Scientist: How does a small helical binder hold a site that is crowded with arginines, yet centres on a proline- and glycine-rich loop with few side chains to grip? The target is a type IV toxin-antitoxin system AbiEi family antitoxin from Microbacterium, and the binder has 66 residues.

The target sequence is MTFVYFPDDALSATELAAARLDGHLIELGAGYLAADSPDTPWMRARSLRPVLGDVLAATHRTAAWVHGALDEAPPRWEVQRCSPHRLHRIPDWRLDYRDLQILPADLVRMAGVHITTPARTVADLARPDTGDPETLAALLSLLPEAATAALDWFRDNPGRPGARAARETLQEWLRTR

The starting binder is MEKIIERALKLAEELGLDPGFVVDQLYLFLEEEKGDPNEYTDEKIDEVMADFRDALEDIVEARRRQ

Computed backbone of the complex, before any changes:
Amino acid sequence: MTFVYFPDDALSATELAAARLDGHLIELGAGYLAADSPDTPWMRARSLRPVLGDVLAATHRTAAWVHGALDEAPPRWEVQRCSPHRLHRIPDWRLDYRDLQILPADLVRMAGVHITTPARTVADLARPDTGDPETLAALLSLLPEAATAALDWFRDNPGRPGARAARETLQEWLRTR
Amino acid sequence: MEKIIERALKLAEELGLDPGFVVDQLYLFLEEEKGDPNEYTDEKIDEVMADFRDALEDIVEARRRQ
């Protein structure tokens, strides 16, 4: 049985911290899981439910972490809105929020939350302004087919900032792998 | 912001594109850029406008493929 525990749900924050110190729980995302539980993309997505709810999607490094490209969660959660309407404020220092909608075609739903597809995650990470070369390399090593999928995404979504540089990076990766 | 629009209109003239179309594309493009366009330095504006030229060319090319 696999379960993610969140503070002040079944157990208090103090009880969870004590269980962690005793070696029974490990931290994952915004929650805890039993130390012998598998650390999977589904469990990572589930751990972000209190953060993402219904209106936010994990993007960039956070999405890459969910997909399994990173061993450790990023220090801040990179998120964008799923809703067509702007959100007025996101007053949470743990969130790196961009008020740009991610359309449904660029999302997968996993464990009740929205995560950018591997193709969109690669496309975002390949852009020099918003990307991260080390995370990109890790994600492509894990899911090499996402490189051509991201190139297709740029073809189908022209006019994006940084697209030329991102396409060049992906084409070079494909050429030299 | 006024500097960015002025440069986009000059770019529209240079490329032979409808100014309204270019301004519409500029607003969509700037929504994805980091930061507040009203606070960009002149150096940032130069960088953004070079990237915007590339984006316009992508859009024009994509329309020809339709």
């Amino acid at each position: 049985m696999t379960f993610v525990y969140f503070p002040d749900d079944a157990l208090s924050a103090t009880e969870l911290a004590a269980a962690r110190l005793d070696g029974h729980l490990i931290e994952l995302g915004a929650g805890y899981l039993a130390a012998d539980s598998p650390d999977t993309p589904w469990m990572r997505a589930r751990s972000l439910r209190p953060v993402l709810g219904d209106v936010l999607a994990a993007t960039h490094r956070t999405a890459a972490w969910v997909h399994g490209a990173l061993d450790e969660a990023p220090p801040r959660w990179e998120v964008q809105r799923c809703s067509p309407h702007r959100l007025h404020r996101i007053p949470d220092w743990r969130l790196d929020y961009r008020d740009l909608q991610i359309l449904p075609a660029d999302l997968v739903r996993m464990a009740g939350v929205h995560i950018t597809t591997p193709a969109r995650t690669v496309a975002d990470l390949a852009r020099p302004d918003t990307g991260d070369p080390e995370t990109l390399a890790a994600l492509l090593s894990l899911l090499p087919e996402a490189a051509t999928a991201a190139l297709d995404w740029f073809r189908d979504n022209p006019g994006r900032p940084g697209a030329r540089a991102a396409r060049e990076t992906l084409q070079e990766w494909l050429r030299t792998r | 912001m006024e500097k960015i629009i002025e440069r986009a209109l000059k770019l529209a003239e240079e490329l032979g594109l409808d100014p309204g179309f270019v301004v519409d594309q500029l607003y969509l493009f700037l929504e994805e850029e980091k930061g507040d366009p009203n606070e960009y330095t002149d150096e940032k504006i130069d960088e953004v406008m070079a990237d915007f030229r590339d984006a316009l060319e992508d859009i024009v090319e994509a329309r020809r493929r339709q």

Colleague: It starts with its second and third helices against the target loop from Pro158 to Gly162, and its acidic side chains reaching toward the surrounding arginines. All the structures and binding effects here come from computational prediction, not from experiment.

Scientist: What happens with Glu32Asn and Ala55Leu in the binder?

Colleague: The variant is predicted to bind worse, with no reliable placement on the target. Binder Glu32 forms salt bridges with target Arg127 and Arg160, while Ala55 rests on target Gly159. Asparagine gives up the charge and leucine adds bulk, so either could be responsible.

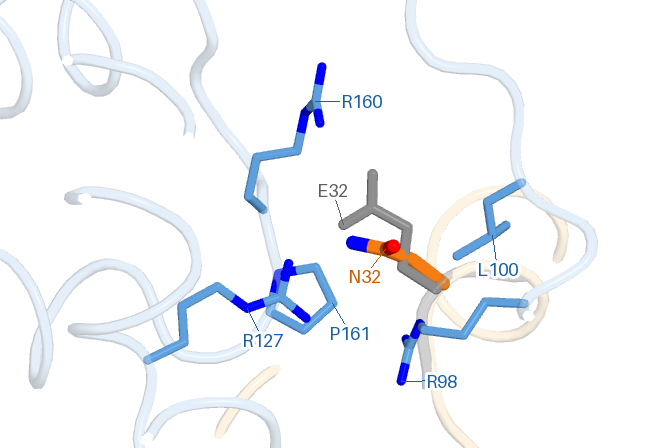
Glu32Asn overlaid on the earlier pose near target Arg127, Arg160 and Pro161, with the old side chain gray, the new one orange and target residues blue. Each close-up shows one of several predicted models, with close polar atoms joined by dashes; the text goes by what most predictions agree on, which may be fewer bonds.

Scientist: And Phe29Leu with Ala55Lys?

Colleague: This pair comes out behind in the prediction, and its pose is uncertain. Binder Phe29 lies against target Pro161, and aromatic rings make good partners for proline. Losing that ring may hurt, as may putting a long cation beside Gly159. The starting design remains the template, the best so far, on which each variant is built.

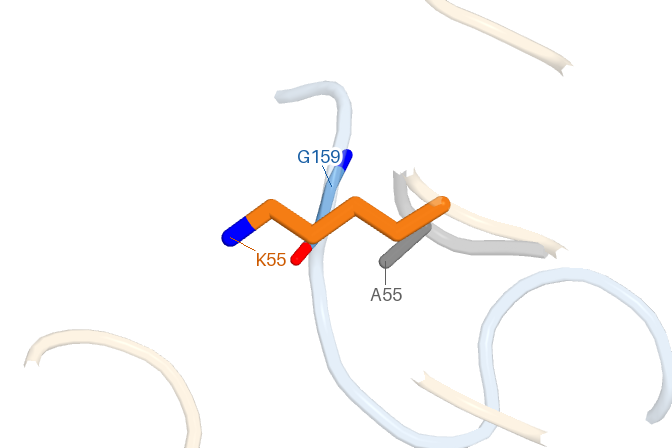
Ala55Lys overlaid on the earlier pose beside target Gly159.

Scientist: What about Glu33Lys alone, in the second helix?

Colleague: The modelled interface improves greatly. The glutamate sits close to target Asp129, a like charge. Lysine forms a salt bridge there and keeps the contact with Pro161, so the likely explanation is repulsion turned into attraction. Binder Asp58 and Ile59 also settle against target Pro158. This becomes the template.

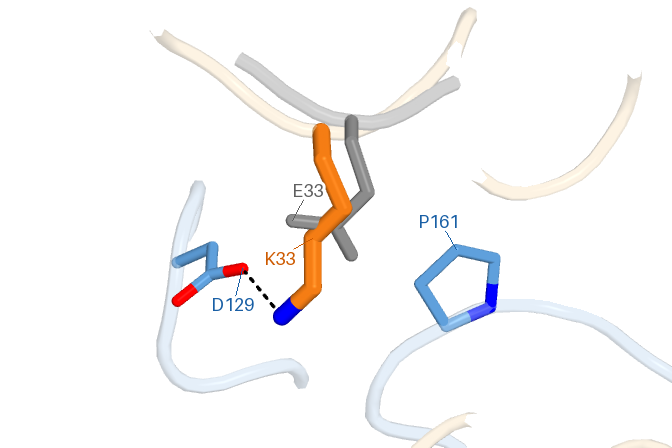
Glu33Lys with target Asp129 and Pro161.

Scientist: How do Lys3Glu and Tyr27Lys fare?

Colleague: Together they are predicted to bind better, and both carry forward. Neither position touches the target consistently, before or after. Elsewhere, binder Arg65 gains a hydrogen bond to the backbone of target Arg155, while binder Glu31 loses contact with target Leu100. The effect seems indirect, and neither mutation can be credited alone.

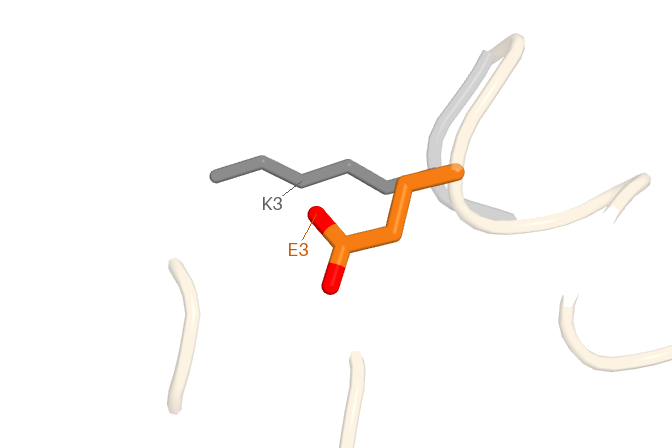
Lys3Glu, with no target residue close enough to be drawn.

Scientist: What does Asp51Thr do in the third helix?

Colleague: The modelled interface deteriorates sharply, leaving no dependable pose. Binder Asp51 lies against target Pro161 and hydrogen-bonds to the backbone of Gly162. A carboxylate is a good acceptor for an exposed backbone amide, and the branched, neutral threonine probably cannot reproduce that geometry.

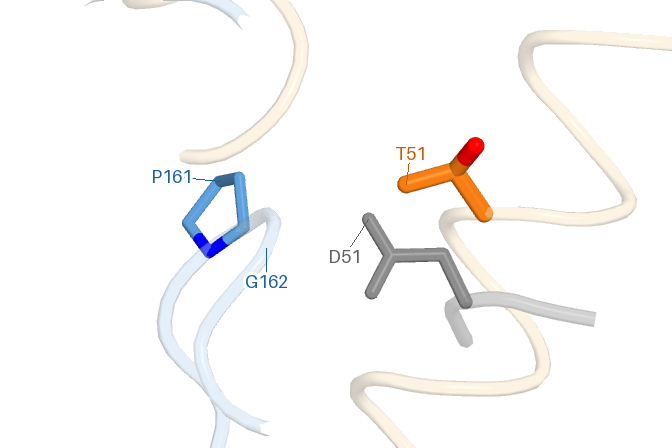
Asp51Thr beside target Pro161 and Gly162.

Scientist: Suppose we combine Glu31Phe and Asp58Pro?

Colleague: That falls far behind in the prediction, with no trustworthy pose. Binder Glu31 pairs with target Arg86, and binder Asp58 pairs with Arg167 while touching Pro158. Both charges disappear, and proline may also distort the third helix. Their effects cannot be separated.

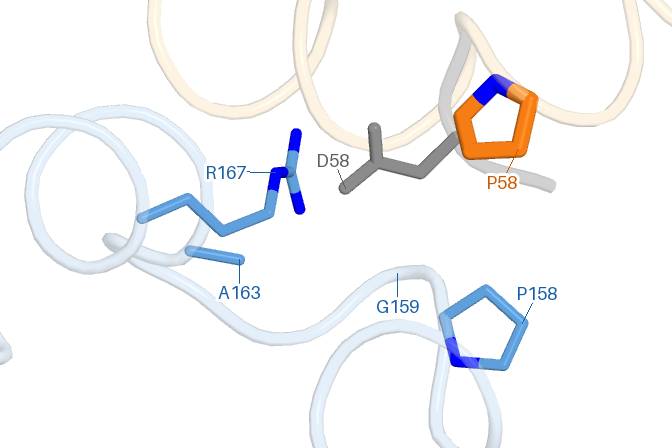
Asp58Pro overlaid on the earlier pose near target Pro158, Gly159, Ala163 and Arg167.

Scientist: And Glu31Arg with Glu32Gln?

Colleague: The variant is predicted to bind much worse, and its position is unresolved. In the template's arrangement, the new arginine would face target Arg86, and glutamine would offer no charge to Arg127 or Arg160. Stripping acids from such a positive patch is a plausible cause.

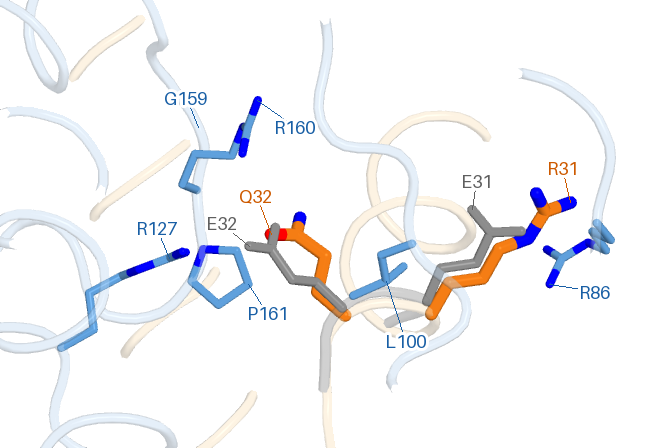
Glu31Arg and Glu32Gln overlaid on the earlier pose near target Arg86, Arg127 and Arg160.

Scientist: What about Leu28Ala and Lys34Gly?

Colleague: They come out ahead in the prediction and join the template. Binder Lys34, in the loop after the second helix, sits near target Arg98, and glycine removes that meeting of like charges. Position 28 has no persistent target contact either way. Binder Glu31 regains Leu100, though Asp51 now lies near the similarly charged target Asp129. Relief of repulsion may explain the gain, but the alanine could contribute too.

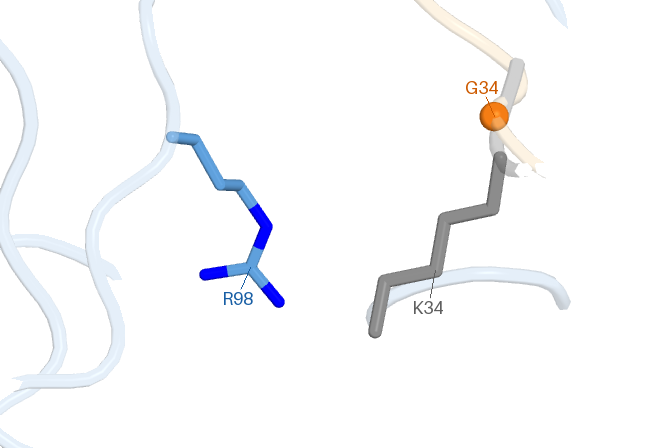
Lys34Gly near target Arg98.

Scientist: Does Asp54Asn change anything?

Colleague: Predicted binding is about the same, so the template keeps its aspartate. The salt bridge to target Arg164 becomes a hydrogen bond, and the side chain still rests against that arginine. Binder Asp58 picks up a salt bridge to Arg164 while losing contact with Pro158, so a neighbouring acid may be compensating.

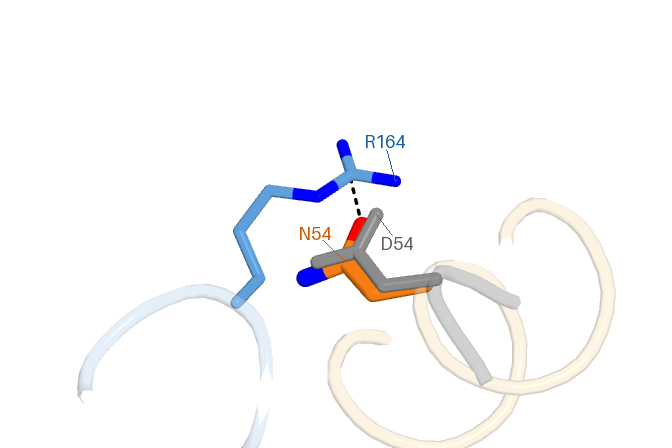
Asp54Asn with target Arg164.

Scientist: How about Ala55Leu with Ala62Ser?

Colleague: The modelled interface deteriorates badly, and no clear pose emerges. These binder alanines lie on target Gly159 and Pro158, respectively. Leucine may prop the helix away from the loop, while serine puts a hydroxyl against a nonpolar ring and is less suited to a helix.

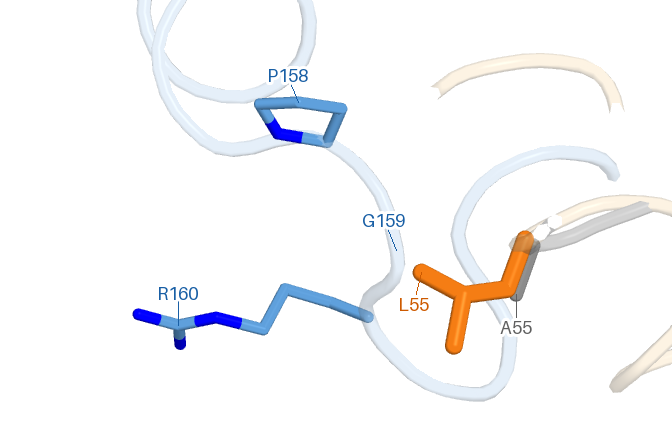
Ala55Leu overlaid on the earlier pose near target Pro158, Gly159 and Arg160.

Scientist: And Glu31Tyr with Asp51Ala?

Colleague: This variant is predicted to bind far worse. Tyrosine gives up the Arg86 salt bridge, but keeps Leu100 and hydrogen-bonds to target Asp99, including its backbone. Ala51 has no lasting target contact, and binder Asp58 slips off Pro158. Given the threonine result, I suspect the lost bond to Gly162, although the tyrosine may share the blame.

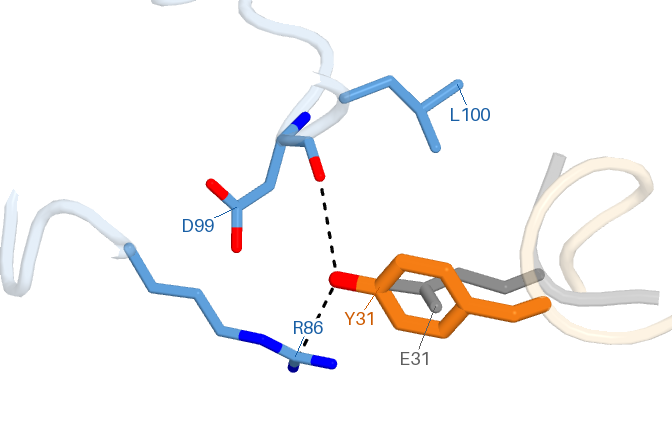
Glu31Tyr near target Arg86, Asp99 and Leu100.

Scientist: What follows from Lys33Ile and Ala55Asp?

Colleague: The pair lands well behind in the prediction, without a credible pose. Isoleucine cannot make the lysine's salt bridge to target Asp129. Aspartate brings a charge into the close contact with Gly159, where shedding water would probably be costly.

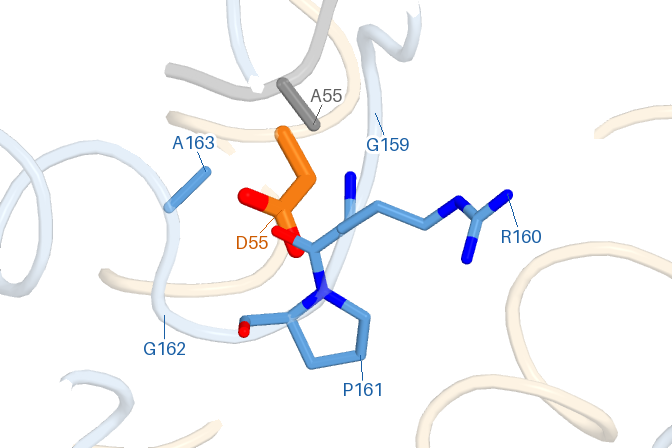
Ala55Asp beside the target segment from Gly159 to Ala163.

Scientist: What does Ala55Gln do by itself?

Colleague: It is predicted to bind much worse, and the binder has no settled placement. Here the effect belongs to position 55 alone. Target Gly159 has no side chain, so the helix can approach closely, and alanine's methyl group seems to fill the available room. Crowding would also fit the leucine, lysine and aspartate variants, though each carries another mutation.

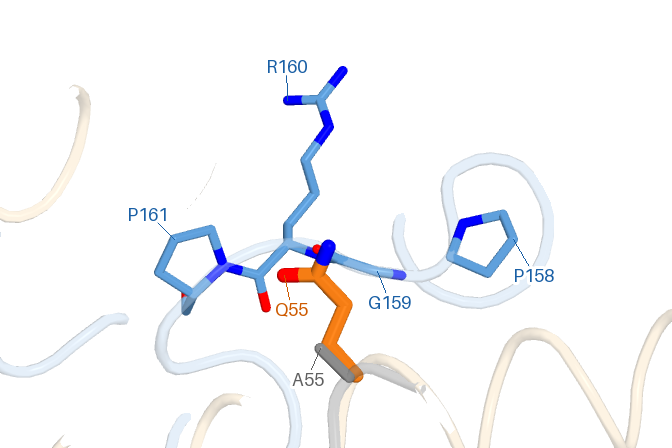
Ala55Gln overlaid on the earlier pose beside target Pro158, Gly159, Arg160 and Pro161.

Scientist: And Glu31Gln by itself?

Colleague: The prediction is essentially level, and the template stays. Glutamine loses the salt bridge to target Arg86, keeps Leu100 and hydrogen-bonds to the backbone of Asp99. The charge therefore looks replaceable, which suggests that losing it does not alone explain the earlier variants at this position.

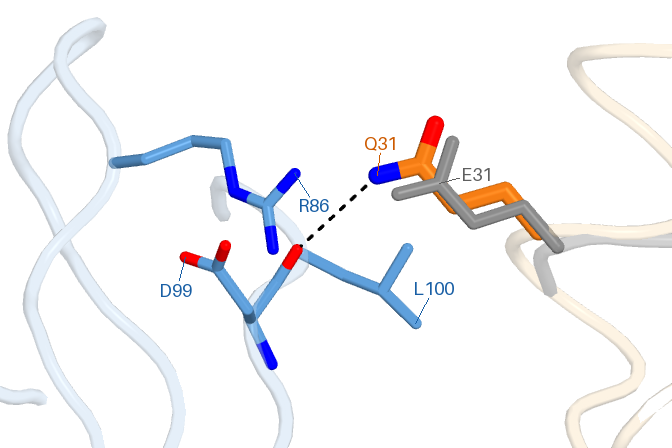
Glu31Gln near target Arg86, Asp99 and Leu100.

Scientist: What if Ala55Gln comes with Asp58Ser?

Colleague: The modelled interface deteriorates severely, with the pose in doubt. Serine cannot keep the salt bridge to target Arg167. But the glutamine facing Gly159 already causes a large predicted loss alone, so this says little about position 58.

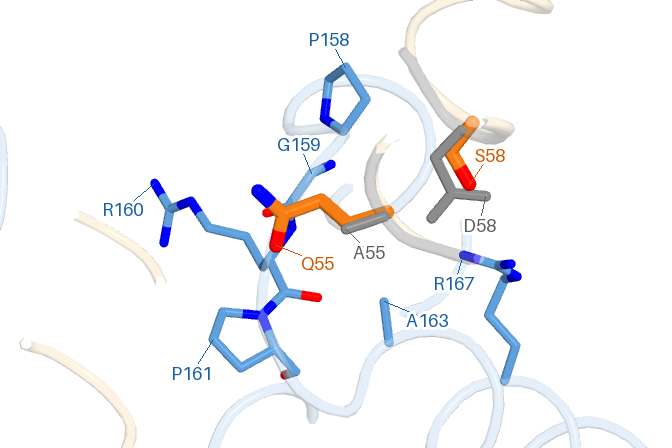
Ala55Gln and Asp58Ser overlaid on the earlier pose near target Pro158, Gly159 and Arg167.

Scientist: How does Ala62Glu compare?

Colleague: It comes out behind in the prediction. Glutamate touches target Pro158 as alanine does, and gains no salt bridge despite Arg155 being nearby. The contacts do not explain the loss, though an unpaired charge beside proline may be unfavorable.

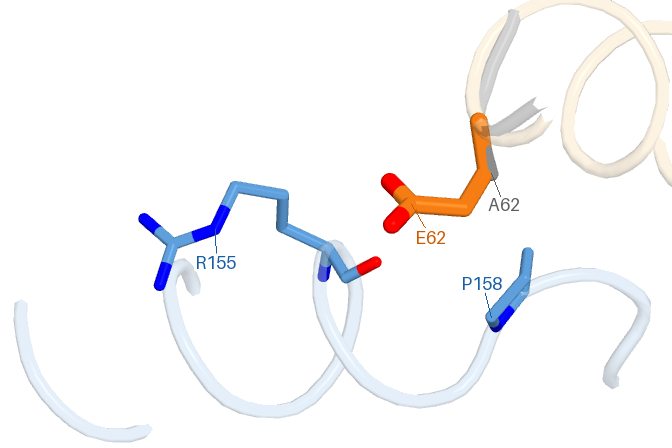
Ala62Glu near target Arg155 and Pro158.

Scientist: Which design is best overall, then?

Colleague: The one carrying Lys3Glu, Tyr27Lys, Leu28Ala, Glu33Lys and Lys34Gly. It is predicted to bind far better than the start, with a confidently modelled interface.

Its sequence is MEEIIERALKLAEELGLDPGFVVDQLKAFLEEKGGDPNEYTDEKIDEVMADFRDALEDIVEARRRQ

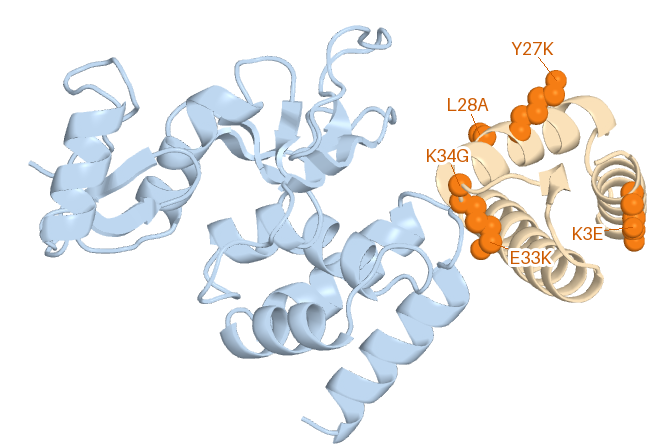
The whole final complex, with the target pale blue, the binder pale orange and side chains that differ from the start as orange spheres.

Scientist: So what does this target want from a binder?

Colleague: The predictions favor a close fit to its proline-glycine loop. That means small Ala55 against target Gly159, Asp51 bonding to the Gly162 backbone, and alanine over glutamate at 62, beside Pro158. Binder Phe29 and Ile59 add nonpolar contacts, though neither is changed alone.

Around that loop, they favor charges matched to their immediate neighbours, most clearly binder Lys33 facing target Asp129. Binder Glu32 pairs with Arg127 and Arg160, and Asp58 with Arg167, so both acids seem worth keeping, although their individual importance is unresolved. Positions 31 and 54 each accept an acid or its amide. The changes to avoid are added bulk at 55, loss of the aspartate at 51, an acid at 33, and probably positive charges facing the target's arginines.